The site on this HTH domain protein is crowded with acidic side chains, most of them in loops beside the end of a helix. A binder has to approach that negative charge and offer its carboxylates and backbone groups partners as good as the water they give up. The binder here is a nanobody (VHH), numbered sequentially along its chain. Every structure and binding outcome below is a computed prediction, and none comes from an assay.

Target sequence: MSSDDQSDDDSDPLEDLYVDASNIDQQRIRDVLTDLIAIDRETGNPRFYQEFDELDTKRKFTAVLLYRRALAALDDLEDDGALGKGSGYFADLLDVDNSTIRHNVGDLDFVTNDDEQGGYHIPAHSIKRAVDYLQEDSS

Starting nanobody: QVQLVESGGGLVQAEGSLRLSCLVSGDDLSSYRAGWYRQAPGKQREFVARIGREGRARYADSVRGRFTISKDNSKKTLYLQMGSLQPEDTAVYYCRLDGYSEYWGQGTQVTVSS

The two are predicted to dock like this:
Amino acid sequence: MSSDDQSDDDSDPLEDLYVDASNIDQQRIRDVLTDLIAIDRETGNPRFYQEFDELDTKRKFTAVLLYRRALAALDDLEDDGALGKGSGYFADLLDVDNSTIRHNVGDLDFVTNDDEQGGYHIPAHSIKRAVDYLQEDSS
Amino acid sequence: QVQLVESGGGLVQAEGSLRLSCLVSGDDLSSYRAGWYRQAPGKQREFVARIGREGRARYADSVRGRFTISKDNSKKTLYLQMGSLQPEDTAVYYCRLDGYSEYWGQGTQVTVSS
Repeated sequence: MSSDDQSDDDSDPLEDLYVDASNIDQQRIRDVLTDLIAIDRETGNPRFYQEFDELDTKRKFTAVLLYRRALAALDDLEDDGALGKGSGYFADLLDVDNSTIRHNVGDLDFVTNDDEQGGYHIPAHSIKRAVDYLQEDSS
Repeated sequence: QVQLVESGGGLVQAEGSLRLSCLVSGDDLSSYRAGWYRQAPGKQREFVARIGREGRARYADSVRGRFTISKDNSKKTLYLQMGSLQPEDTAVYYCRLDGYSEYWGQGTQVTVSS
């Protein structure tokens, strides 16, 4: 909007490369989660659709991690506002053992485990890879 | 130990206003997502409003446009400004902090007479 103060210097062909990466990532997250996870307005907790229940554990885990990115963007994270969570949070939410979470995350190159962020999370620069993973056809 | 004390409730005529306060002690309000809930006699407790750490507010449909949640982190106080009150708003109002642990106040009665 106000960047037009540089006048009509639209002739630089590289200017079209500027993007609002945060907005693009939020749209990606919404698009992939629309049929998988709703956010309970009252609690901020996830509500899982039938299509989520049909996912394998890695995809369920990935979807929940993206849901937490959505909460961050909405300023609706609980606890101390940490984006990440330990394996217990996911195990309880997905109704699996902690070891199941740990064994499944090793193959996911878009997941980081970082105590300063509260545990497992998807870094901002890895959001597209996580979304693409959920959109891949699996046999 | 975190404690929450609500105040500001009372009896008010329909179309009137009240401001509820929730004083937080034992920790910093800034560390929490915070909210207001209410319970009328014979009903389940229901969500009223929630405010994030950075101040983004959200509301139940029944109060949107009439109530405003806010906070002052320096005073460790959460607020609910209630306007255009109706008899259906009569309830005990509770503040709640959402952190690793959930904390609830003991509630303050709001009664709206017709």

On the target, a helix ending in A72, A73 and L74 leads into a loop running from D75 to G81, and a neighboring loop carries R41, E42 and T43. The nanobody meets them mostly through CDR2, with help from CDR1, CDR3 and the framework. Each design is made from and compared with the parent, the best sequence so far. Changes are always to the nanobody.

The first design is G52R, at a CDR2 glycine that only grazes the target's D75. Computed binding goes down sharply, and the variant has no reliable pose. Arginine might seem to suit an acidic site, but this glycine lies within the stretch that wraps around D75, and there is probably no room for a long side chain.

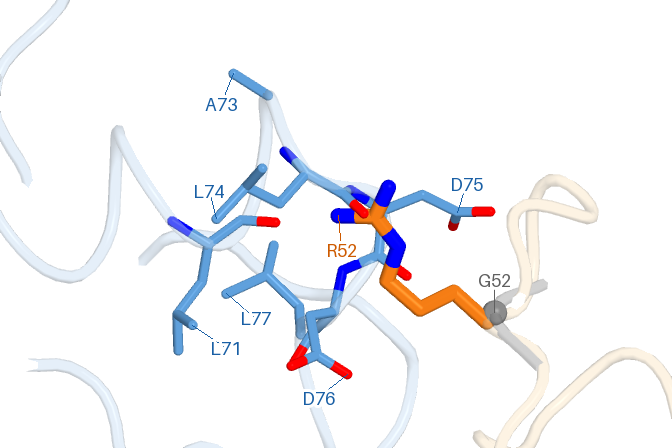
G52R laid onto the parent's pose near target L71 and A73 to L77, with the old side chain gray, the new one orange and target residues blue, as in all close-ups. The close-ups each come from a single predicted structure, whose polar contacts are dashed; some don't hold up in repeat predictions, and the text doesn't count them.

R50T replaces a CDR2 arginine that hydrogen bonds to the backbone of target R41 and E42 and forms a salt bridge with D76. The change is strongly disfavored by the calculation, which cannot place the variant with confidence. R50 ties the two target loops together, and threonine, short and uncharged, presumably cannot span them.

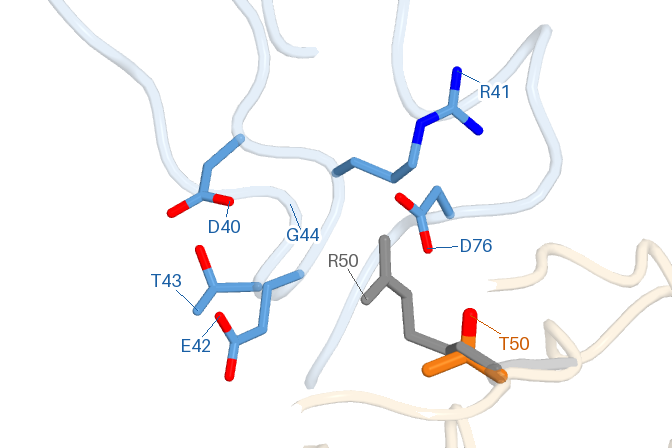
R50T laid onto the parent's pose, with target D40 to G44 and D76.

D98Y+G99H alters two CDR3 residues at the rim, where D98 brushes target E78 and D79, and G99 brushes D79. The pair is predicted to be neutral, so the parent stays. Y98 only skims E42 and D79, H99 skims D79, and nanobody R53 stops packing on G81. The larger side chains seem to be accommodated without finding anything to hold.

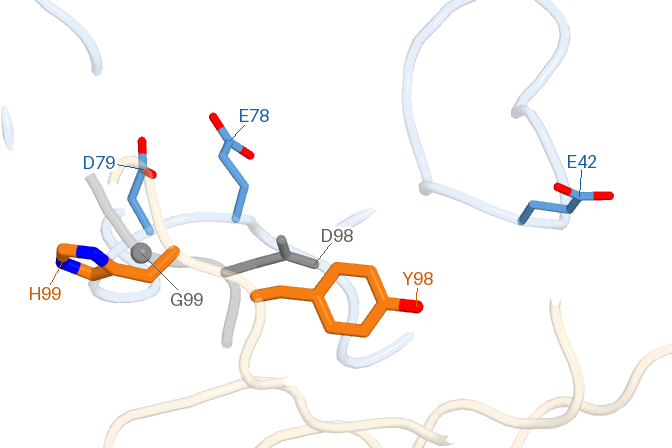
D98Y+G99H with target E42, E78 and D79.

In Y59L+G99F, the old CDR2 tyrosine makes faint contact with target R41, and the CDR3 glycine with D79. This design is far inferior by the score and has no dependable pose. Such light contacts do not explain the loss. Y59 may support the nanobody's own structure, or phenylalanine may fit poorly by the acidic loop, but the two effects cannot be separated.

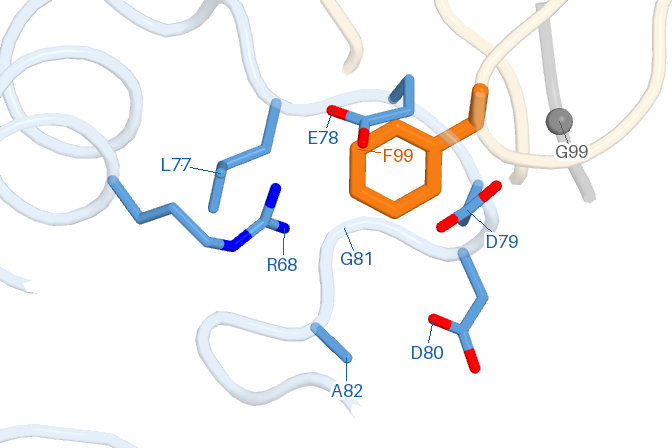
G99F laid onto the parent's pose, with target R68 and L77 to A82.

R33H+Y59R changes that lightly touching tyrosine along with a CDR1 arginine. R33 hydrogen bonds to the backbone of target T43 and D76, packs against D76 and E78, and pairs with the charge of D76. The combination is predicted to diminish binding greatly, and no credible pose emerges. A shorter, mostly neutral histidine is unlikely to replace those interactions, though the change at 59 may also contribute.

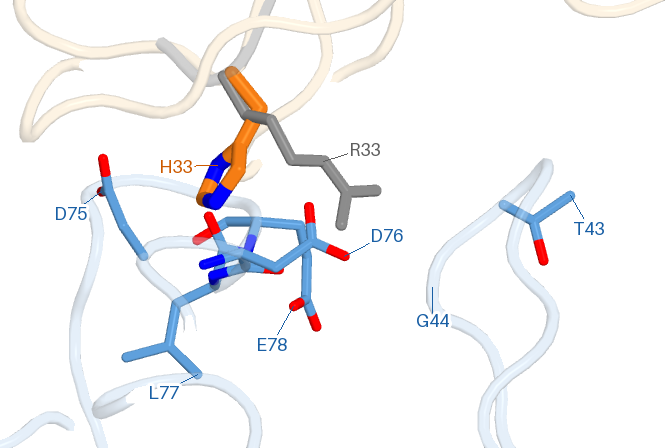
R33H laid onto the parent's pose, with target T43, G44 and D75 to E78.

E54R reverses the charge of a CDR2 residue that packs against target D75 and hydrogen bonds to it through its own backbone. Computed binding goes up, and this design becomes the parent. R54 keeps those contacts, adds a salt bridge with D75 and hydrogen bonds to the backbone of A72 and A73, while nanobody R53 loses its packing on G81. The likely gain is that a carboxylate next to D75 gives way to a cation, one long enough to reach the free carbonyls at the end of the helix.

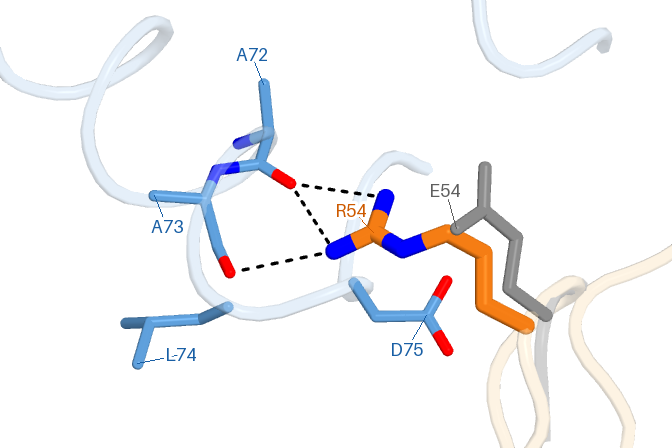
E54R with target A72, A73, L74 and D75.

S31F+R54S exchanges a CDR1 serine that just reaches target D79, together with the arginine now bound to A72, A73 and D75. The calculation heavily disfavors the pair and finds no trustworthy pose. Serine cannot make the salt bridge and probably falls short of the helix. Yet the starting design held a pose without arginine at 54, so the bulky F31 may share the blame.

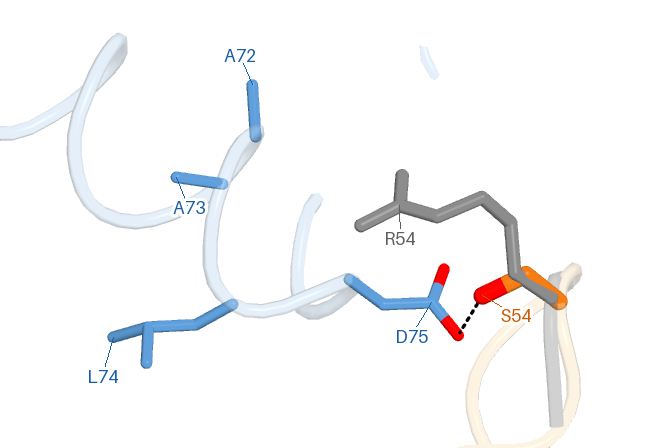
R54S with target A72, A73, L74 and D75.

With R50Y, a tyrosine takes the place of the arginine linking the target's R41 and E42 backbone to D76. The change is predicted to be severely deleterious, leaving the pose uncertain. Tyrosine is long and can donate a hydrogen bond, but it is rigid and neutral, so size alone does not appear to satisfy this position.

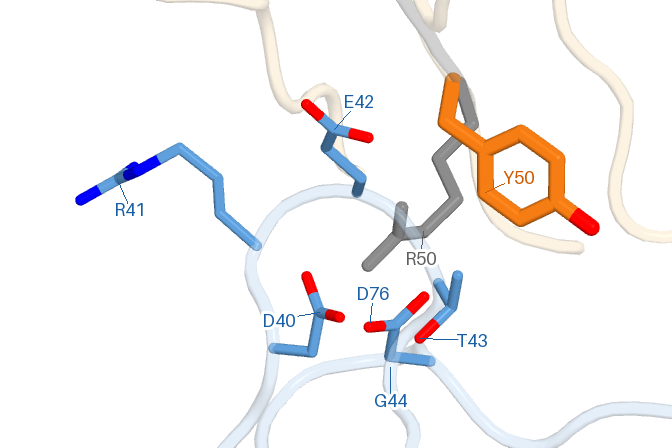
R50Y laid onto the parent's pose, with target D40 to G44 and D76.

R54F+G99D changes the arginine that engages target A72, A73 and D75, and the glycine at the edge of D79. Computed binding goes down. F54 retains the backbone hydrogen bond and packing with D75, but the salt bridge and the bonds to the helix are gone, although nanobody R56 picks up one to the A73 backbone. D99 lies in marginal contact with D79 and D80. The lost polar contacts are a plausible cause, and an added acid near two aspartates could also count.

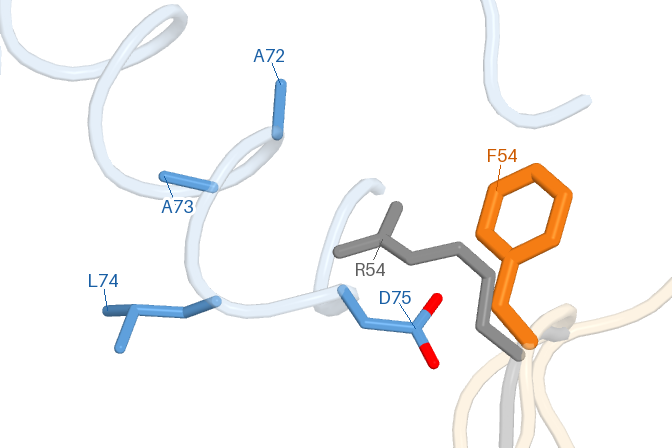
R54F with target A72, A73, L74 and D75.

R53F acts on a CDR2 arginine whose backbone binds target D75 and which also hydrogen bonds to the backbone of L77 and D79. The result is much inferior by the score. F53 keeps the bond to D75 and packs on E78, D80 and G81, but the bonds to L77 and D79 vanish and the pose shifts. Nanobody R33 loses its packing on D76 and E78, and R54 its bond to A73. R53 probably keeps the nanobody in register with this loop, which a ring without hydrogen bond donors cannot do.

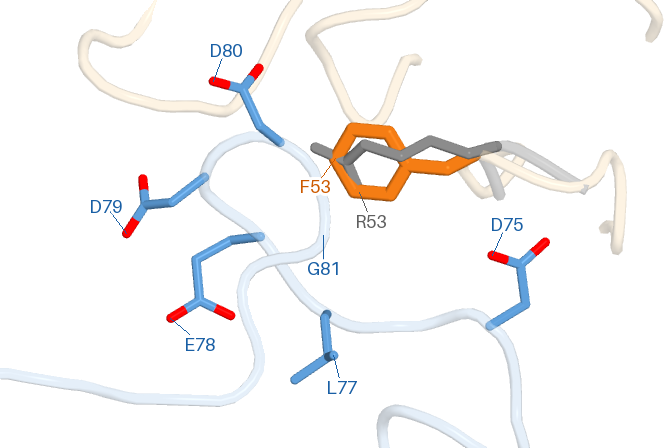
R53F with target D75 and L77 to G81.

R54L+Y100F combines a change at the arginine facing target A72, A73 and D75 with one at a CDR3 tyrosine that packs on D79 and D80 and hydrogen bonds to D80. It is predicted to diminish binding. L54 keeps only packing and the backbone bond with D75, and F100 only packing on D80. Nanobody R53 settles against D80 and G81 but lets go of the D79 backbone. Both changes strip polar groups from a polar interface, and either could account for the drop.

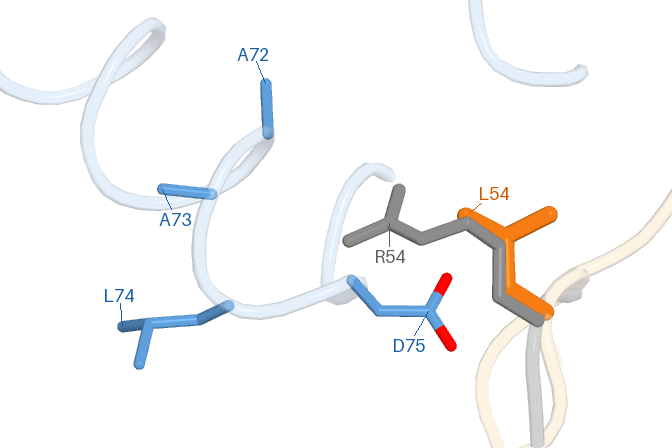
R54L with target A72, A73, L74 and D75.

S31D+R58H alters the serine at the fringe of target D79 and a CDR2 arginine that, in this parent, hydrogen bonds to the L74 backbone and packs on L74 and D76. The pair is favored by the calculation and is carried forward as the parent. H58 makes the same contacts as the arginine, D31 has no lasting contact with the target, and nanobody D98 now sits near the like charge of D79. These contacts do not explain the gain. Histidine may do the same job with less flexibility to lose, but neither change is tested alone.

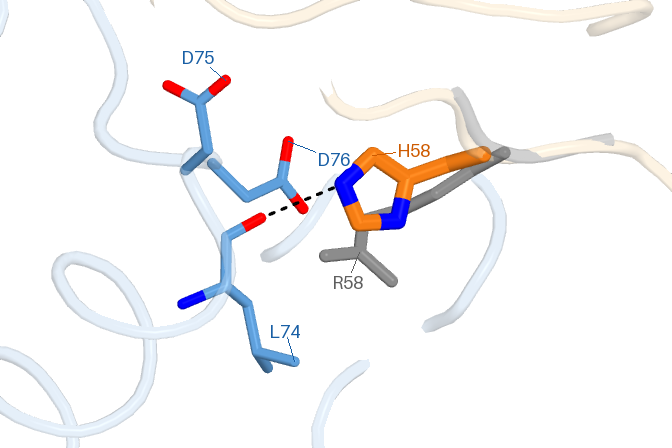
R58H with target L74, D75 and D76.

R33Y+R56K replaces two arginines. R33 forms a salt bridge and a hydrogen bond with target D76 and packs on D76 and E78, while R56 in CDR2 packs on L74 and D75 and binds D75 through its backbone. Computed binding falls steeply. K56 reproduces the old contacts, and Y33 hydrogen bonds to D76 and packs along D76, L77 and E78, but without a salt bridge. The missing charge at 33 is the likelier cause, though a cost from lysine is not excluded.

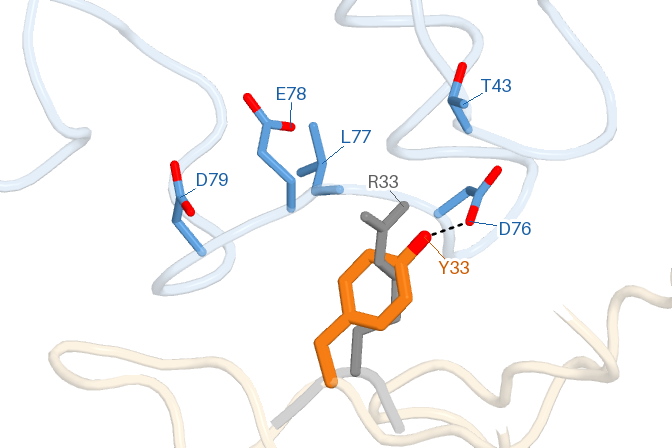
R33Y with target T43 and D76 to D79.

R50H+G52N changes the arginine that joins target R41, E42 and D76, and the glycine lying lightly against D75. A large loss of binding is predicted, with no well-defined pose. Each position has already suffered from a different single substitution, so lost reach and charge at 50 and crowding at 52 may both be at work.

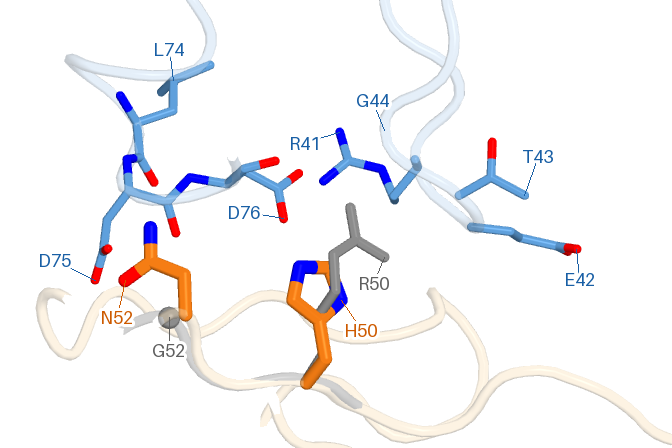
R50H+G52N laid onto the parent's pose, with target R41 to G44 and L74 to D76.

D31N removes the charge from a CDR1 residue that has no persistent target contact. Computed binding is essentially unchanged, and the parent keeps D31. N31 likewise stays clear of the target, while nanobody R33 gains packing on L77. Negative charge at 31 thus seems unimportant, which hints, without proving it, that H58 drives the earlier gain.

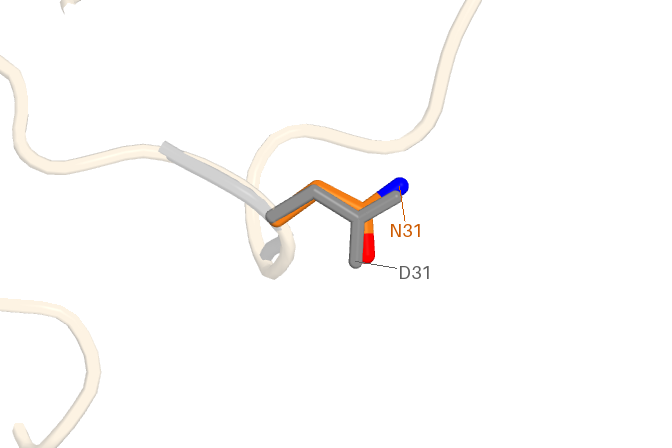
D31N, with no target residue near enough to be drawn.

R50N puts an amide in place of the arginine that bonds to the target's R41 and E42 backbone and packs and pairs with D76. The calculation strongly disfavors it and settles on no convincing pose. Asparagine can donate hydrogen bonds, but like threonine, tyrosine and histidine it lacks arginine's combination of length and steady positive charge, which is probably what bridging the two loops requires.

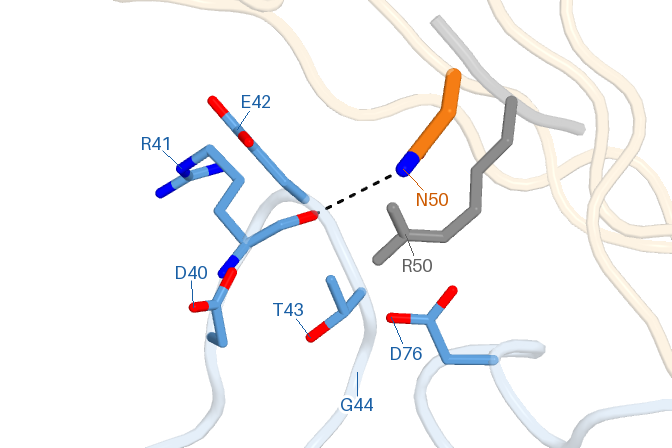
R50N laid onto the parent's pose, with target D40 to G44 and D76.

The best design overall carries S31D+E54R+R58H. It is far superior to the starting nanobody by the score, and its interface is predicted with confidence.

Final nanobody: QVQLVESGGGLVQAEGSLRLSCLVSGDDLSDYRAGWYRQAPGKQREFVARIGRRGRAHYADSVRGRFTISKDNSKKTLYLQMGSLQPEDTAVYYCRLDGYSEYWGQGTQVTVSS

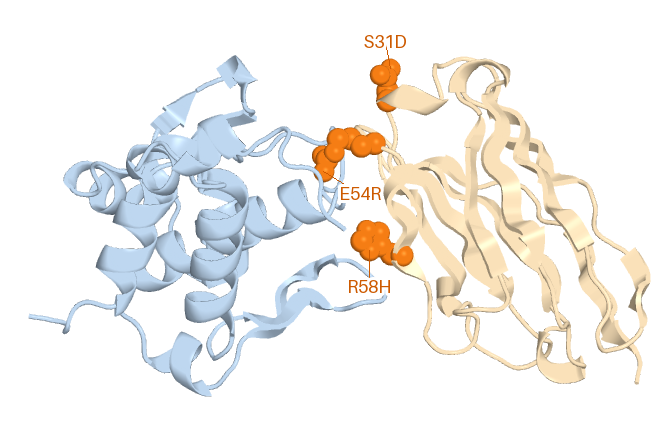
The whole final complex, with the target pale blue, the nanobody pale orange and the side chains that differ from the start as orange spheres.

The predictions favor a binder built around the target's D75 and D76 and the exposed backbone nearby. Nanobody positions 53 to 56 cradle D75 with backbone hydrogen bonds, and arginine at 54 adds a salt bridge and reaches the helix end at A72 and A73. Arginine is also preferred at 50, linking D76 to the R41 and E42 backbone, at 53, holding the L77 and D79 backbone, and probably at 33, as another partner for D76. Histidine serves at 58 against L74 and D76. In the framework, F47 packs on E42 and D61 pairs with R41.

The calculations argue against trading the arginines at 33, 50, 53 and 54 for aromatic, aliphatic or short polar residues, and against an acid at 54. Glycine is best kept at 52, where even a positive side chain is disfavored, and tyrosine is the cautious choice at 59, although it is only ever changed in combination. Positions 31, 98 and 99 tolerate some substitutions with no clear predicted benefit of their own. Positive charge appears to help most where the side chain has room and can reach both a carboxylate and backbone carbonyls.